Client: The target is peptide-methionine (S)-S-oxide reductase from Bacteroidota, and the binder is a nanobody.

Target sequence: MGYSTVLFQNKKYGVTRTDFNEGRSTKVYAEALGGNDYISFNFYISEKGGQLRPCEMPRDKVIDFLNNYMPI

Starting nanobody: QWQLVESGGGLVQAGGSLRLSCTASGFTVSTNSMAWYRQTAGNEREWVAFILRGGLTFYAKSVKGRFTISRDNAKNTVYLQMNSLKPEDTAVYYCATDDSRDGLVLNFDYWGQGTPVTVSS

What is the site like?

Consultant: The target offers a hydrophobic patch, with F43, I45 and L52 on strands and I63 and L66 on a helix. Around it lie polar residues such as R17, D19, R59 and N67, and accessible backbone from K48 to L52. Numbering runs sequentially along each chain, with no antibody scheme. Every structure and every change in binding here is computed rather than measured.

Client: The first trial takes the starting nanobody as the parent sequence. Does binding rise after F58N/L104Y?

Consultant: Yes, it is predicted to rise. In CDR2, F58 lies against target R17, T26, V28 and F43, whereas asparagine hydrogen-bonds to target R17, D19, T26 and the G23 backbone, plausibly suiting that polar rim. In CDR3, Y104 keeps leucine's backbone bond to target L52 and trades packing on target P54 and R59 for L66 and a hydrogen bond to N67. Binder R53 and G55 lose their hydrogen bonds. Either mutation could drive the gain, and both carry forward.

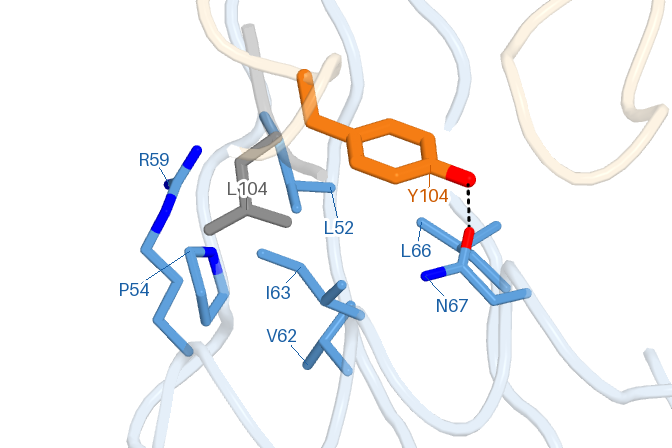
L104Y near target L52, I63, L66 and N67, with the old side chain gray, the new one orange and target residues blue. Each close-up shows one of several predicted models, with close polar atoms joined by dashes; the description keeps to bonds found in a majority of the models.

Client: Is G54S/L106G enhancing, neutral or detrimental for affinity?

Consultant: Strongly detrimental, by prediction. Binder G54 only grazes target L66, N67 and Y69, while binder L106 rests on target F43, G49 and G50. The variant has no reliable placement, so contacts cannot say which mutation is responsible.

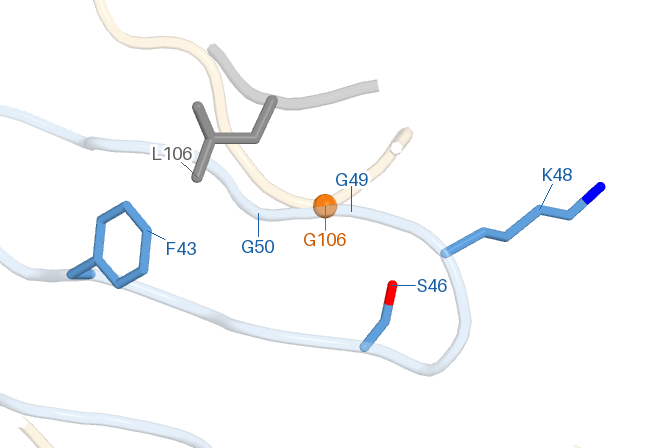
L106G overlaid on the parent's pose, near target F43, G49 and G50.

Client: Relative to the parent sequence, would N58Q/Y59F raise or lower binding?

Consultant: It is expected to lower it sharply, leaving no dependable pose. Glutamine's extra length may misalign the amide that bonds to target R17, D19 and T26. Binder Y59, which brushes target E22 and G23, also loses its hydroxyl.

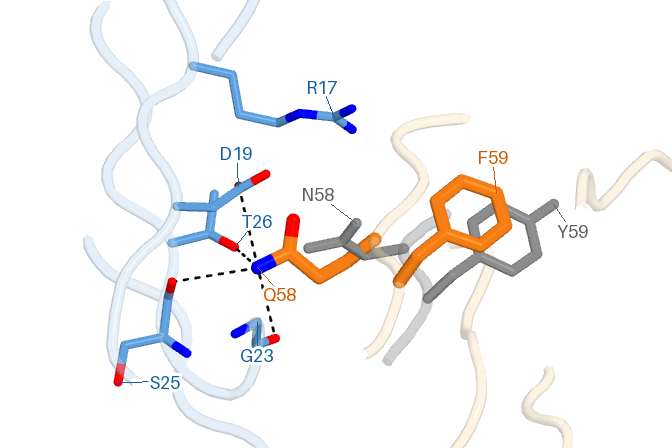
N58Q/Y59F with target R17, D19, G23 and T26.

Client: Does binding rise after L56G/V105P?

Consultant: No, predicted binding falls steeply, and the pose is uncertain. Binder L56 and V105 make only glancing contacts, near target R17 and G50 respectively. Glycine loosens a backbone and proline restricts it, so altered loop shape is one possible cause.

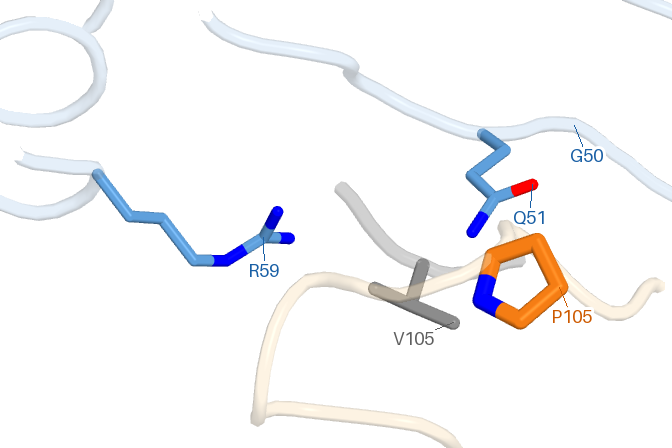
V105P overlaid on the parent's pose, near target G50, Q51 and R59.

Client: How would you classify D102R/Y104P?

Consultant: Highly detrimental to modelled affinity, with no trustworthy pose. Binder D102 forms a salt bridge with target R59, which arginine could repel. Proline at 104 removes both the ring lying on target L52, I63 and L66 and the backbone NH.

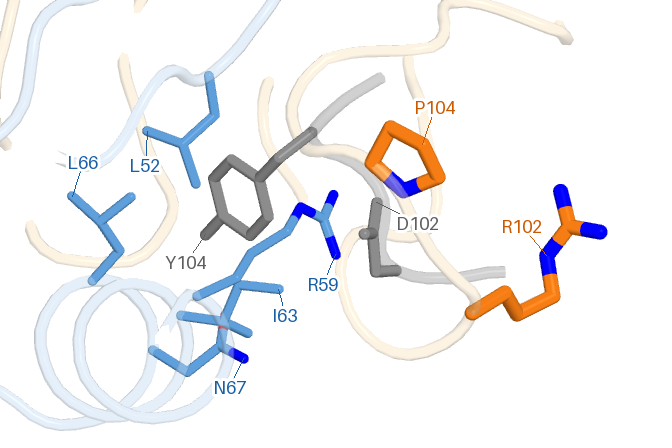
D102R/Y104P with target L52, R59, I63 and N67.

Client: Would Y59F/Y104N raise or lower binding?

Consultant: Lower it greatly, the prediction says, and no clear pose emerges. Asparagine is probably too small and polar to replace tyrosine against target L52, I63 and L66. Y59F recurs in a large loss, however, so it may contribute.

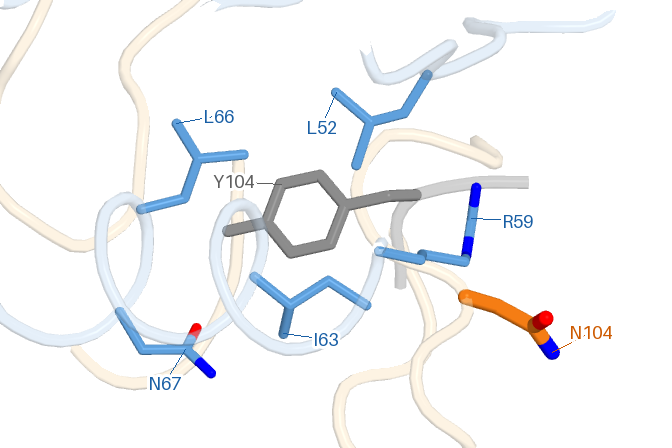
Y104N with target L52, I63, L66 and N67.

Client: Does binding rise after L52I/Y104I?

Consultant: No, it is computed to fall a long way, with placement unresolved. Binder L52 touches target F43, and binder Y104 bonds to target N67, which isoleucine's side chain cannot do. Both replacements are hydrophobic, but branching next to the backbone may fit poorly.

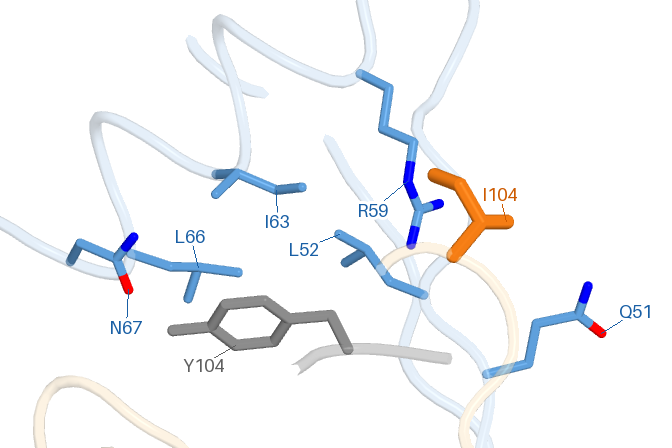
Y104I overlaid on the parent's pose, near target L52, I63 and N67.

Client: Is R53G/L56E enhancing, neutral or detrimental?

Consultant: Severely detrimental in the prediction, without a credible pose. Binder R53 merely skims target N67, and binder L56 skims target R17, F41, L66 and Y69. Such light contacts explain little, though a charge beside those hydrophobic residues could be costly.

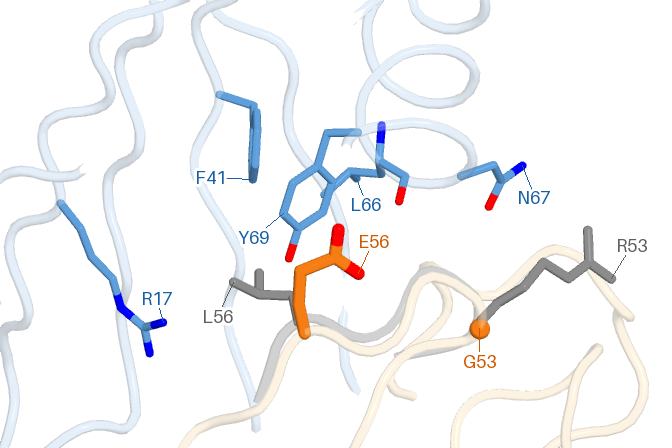
R53G/L56E overlaid on the parent's pose, near target R17, F41, L66 and N67.

Client: Would D102R/Y104K raise or lower binding?

Consultant: A large drop is predicted, with no settled pose. The salt bridge to target R59 again loses its acidic partner, and lysine brings more positive charge to where tyrosine covers target I63 and L66. Repulsion and poorer packing are both plausible.

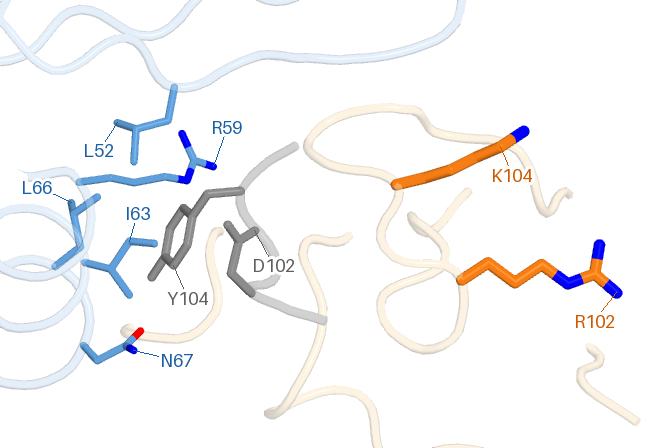
D102R/Y104K overlaid on the parent's pose, near target R59, I63 and L66.

Client: Does binding rise after L52I/N58F?

Consultant: No, expected binding falls heavily, and the variant cannot be placed reliably. Phenylalanine cannot make asparagine's bonds to target R17, D19 and T26. Yet the starting nanobody docks with F58, which casts suspicion on L52I, next to target F43, without isolating it.

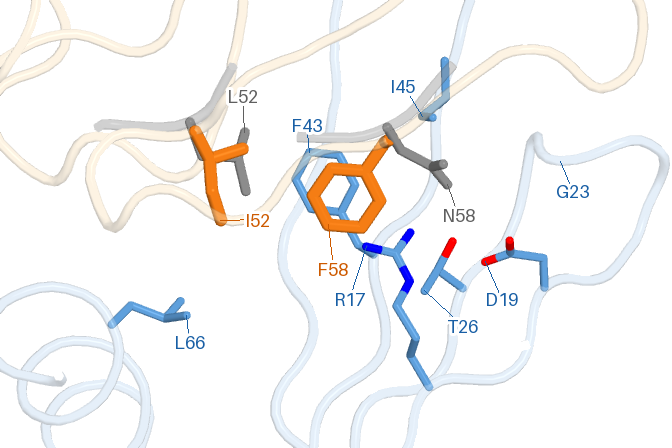
L52I/N58F with target R17, D19, T26 and F43.

Client: How would you classify G54W/Y104L?

Consultant: Enhancing, by prediction. Where glycine hardly reaches the target, W54 lies against target L52 and L66, hydrogen-bonds to N67 and makes a backbone bond with Y69. Binder L104 gives up target L66 and N67 but packs against L52, R59 and I63. Tryptophan seems to take over tyrosine's role from another loop, so the mutations may cooperate. Both enter the parent sequence.

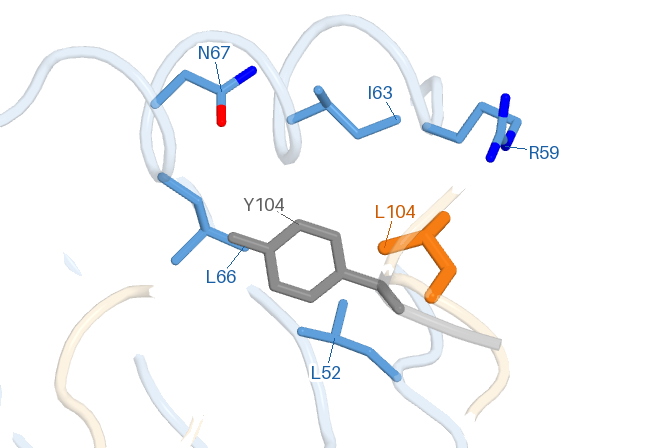
Y104L with target L52, R59, I63, L66 and N67.

Client: Relative to that parent sequence, would W54F/L104M raise or lower binding?

Consultant: Lower it, as modelled. F54 still meets target L66 but loses target L52 and the N67 hydrogen bond. M104 keeps leucine's contacts and adds target P54. The smaller ring, lacking tryptophan's NH, is the likelier cause.

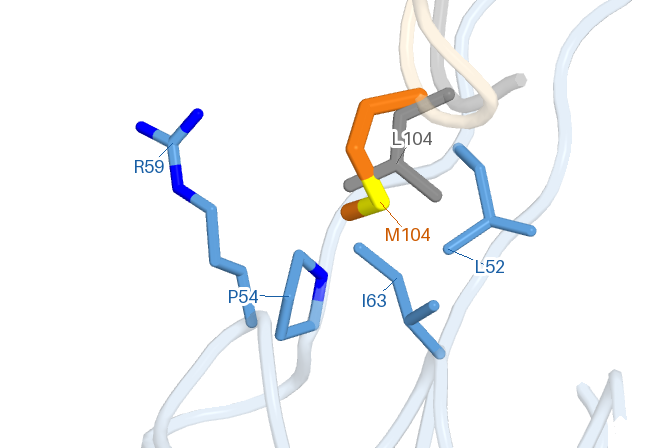
L104M with target L52, P54, R59 and I63.

Client: Does binding rise after V105R/L106G?

Consultant: Yes, it is predicted to rise. Valine only brushes the target, whereas R105 bonds backbone to backbone with target G50 and lies along target R59, despite their like charges. G106 sheds leucine's packing but keeps its backbone bond to target G50, and binder L104 now covers target F43. Elsewhere, binder K61 gains a salt bridge to target E22, while binder N58 loses its bond to target T26. CDR3 may be settling more closely along the strand. Both mutations carry forward, so L106G is acceptable in this setting despite its earlier result with G54S.

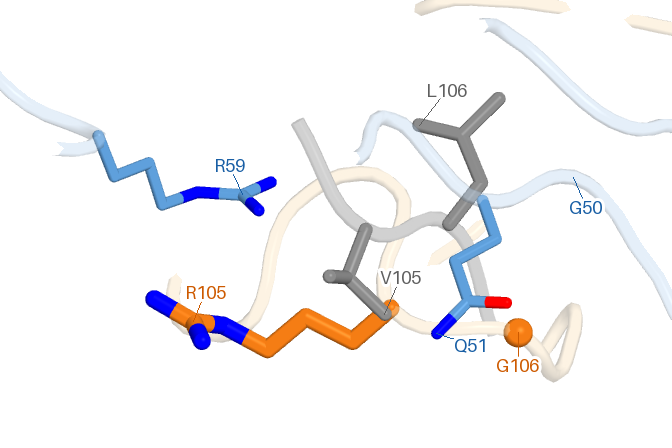
V105R/L106G near target G50, Q51 and R59, with the old binder overlaid on the new pose.

Client: Is W54S/L104P enhancing, neutral or detrimental?

Consultant: Very detrimental to computed affinity. S54 touches target L66 and Y69 but loses tryptophan's contacts with target L52, I63 and N67. P104 retains the backbone bond to target L52 but no longer packs against it or Q51. Together they probably leave the hydrophobic patch poorly covered.

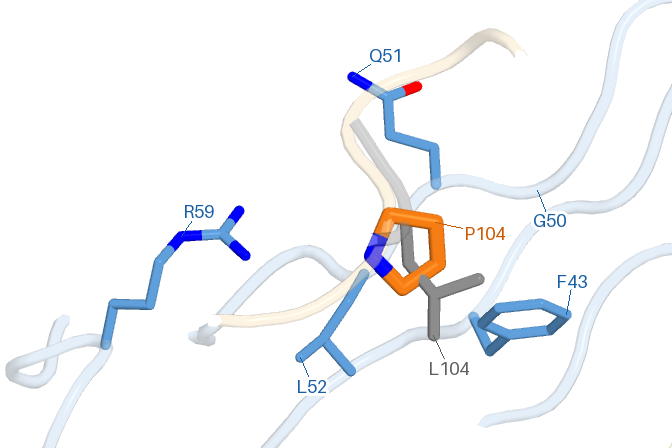
L104P with target F43, G50, Q51 and L52.

Client: Would R105Q/G106P raise or lower binding?

Consultant: It is expected to lower it substantially. Q105 loses the backbone bond to target G50 and the contact with target R59. P106 keeps its own bond to target G50 and adds packing there and on F43, which apparently does not compensate.

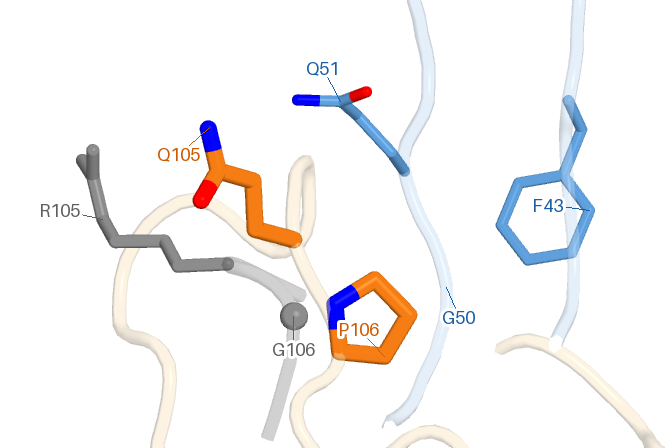
R105Q/G106P near target F43, G50 and Q51, with the old binder overlaid on the new pose.

Client: Does binding rise after L104P/R105V?

Consultant: No, predicted binding falls. The backbone bonds survive, but P104 loses packing on target Q51 and L52, and V105 on target R59. The loss is milder than with W54S/L104P, which suggests that keeping W54 matters.

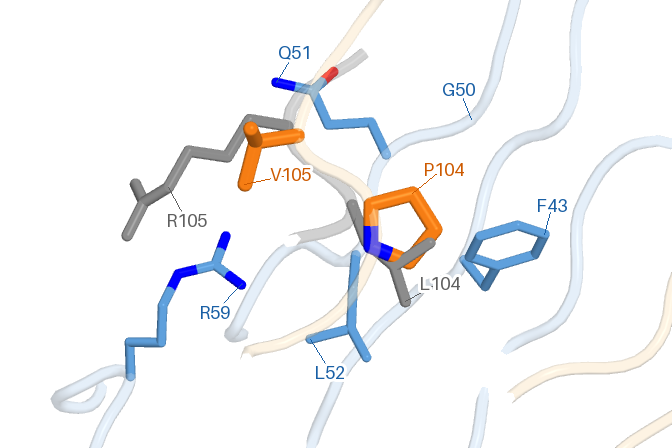
L104P/R105V with target F43, G50, L52 and R59.

Client: How would you classify L52Y/F108E?

Consultant: Strongly detrimental as modelled, with no convincing pose. Binder F108 covers target I45, G49 and G50, an unpromising place for glutamate's charge. Tyrosine at binder position 52 may also crowd target F43.

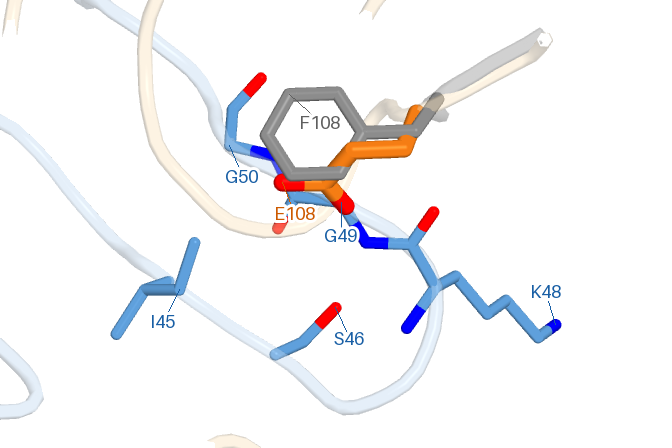
F108E overlaid on the parent's pose, near target I45, K48, G49 and G50.

Client: Would F50I/R53L raise or lower binding?

Consultant: Lower it greatly, by prediction. I50 still contacts target F43 and I45, and binder position 53 stays peripheral, so local contacts hardly explain the drop. Binder W54 loses target L52 and binder K61 loses its salt bridge, hinting at a wider shift.

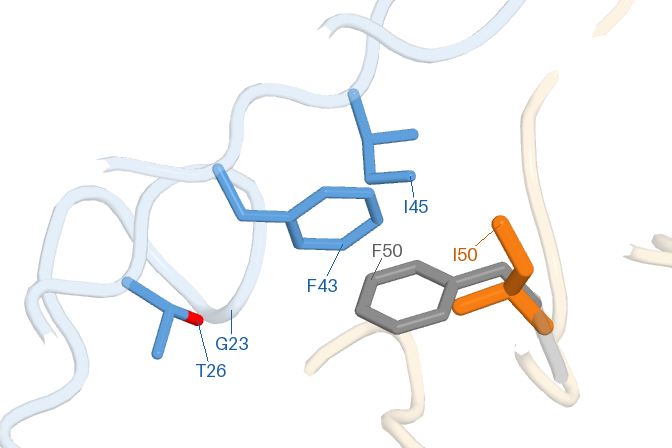
F50I with target G23, T26, F43 and I45.

Client: Which design is best overall?

Consultant: The one carrying G54W/F58N/V105R/L106G, with leucine restored at 104. It is predicted to bind far better than the start, with a confidently modelled interface.

Final nanobody: QWQLVESGGGLVQAGGSLRLSCTASGFTVSTNSMAWYRQTAGNEREWVAFILRWGLTNYAKSVKGRFTISRDNAKNTVYLQMNSLKPEDTAVYYCATDDSRDGLRGNFDYWGQGTPVTVSS

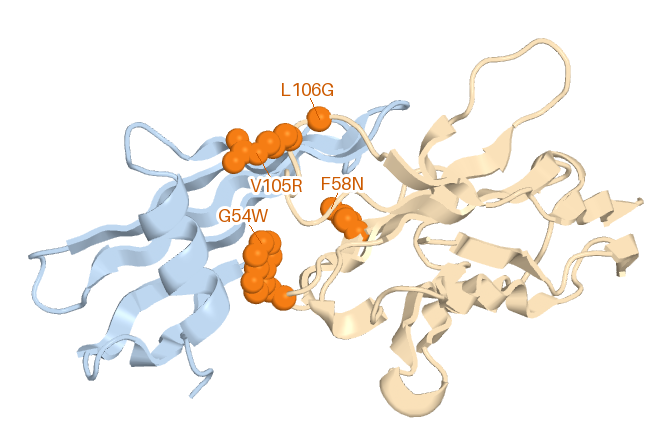
The whole final complex, with the target pale blue, the binder pale orange and side chains that differ from the start as orange spheres.

Client: What does this target want from a binder?

Consultant: The predictions favor hydrophobic cover at the centre and polar partners at the rim. In CDR2, that means tryptophan at 54, spanning target L52, I63 and L66 while bonding to N67, and binder F50 and L52 against target F43. A short amide at binder 58 meets target D19, and framework K61 pairs with target E22. Framework Y37 and W47 add contacts around target I45 to G49, though neither is varied.

In CDR3, they favor backbone pairing with target K48, G50 and L52, supported by leucine at 104, arginine at 105 together with glycine at 106, and phenylalanine at 108.

They disfavor variants that shrink binder W54, put proline at 104 to 106, place charge at 56, 104 or 108, reverse the charge at 102, or use isoleucine at 50 or 52. Every trial pairs its mutations, so these preferences are inferences, and a side chain's value can depend on its neighbours.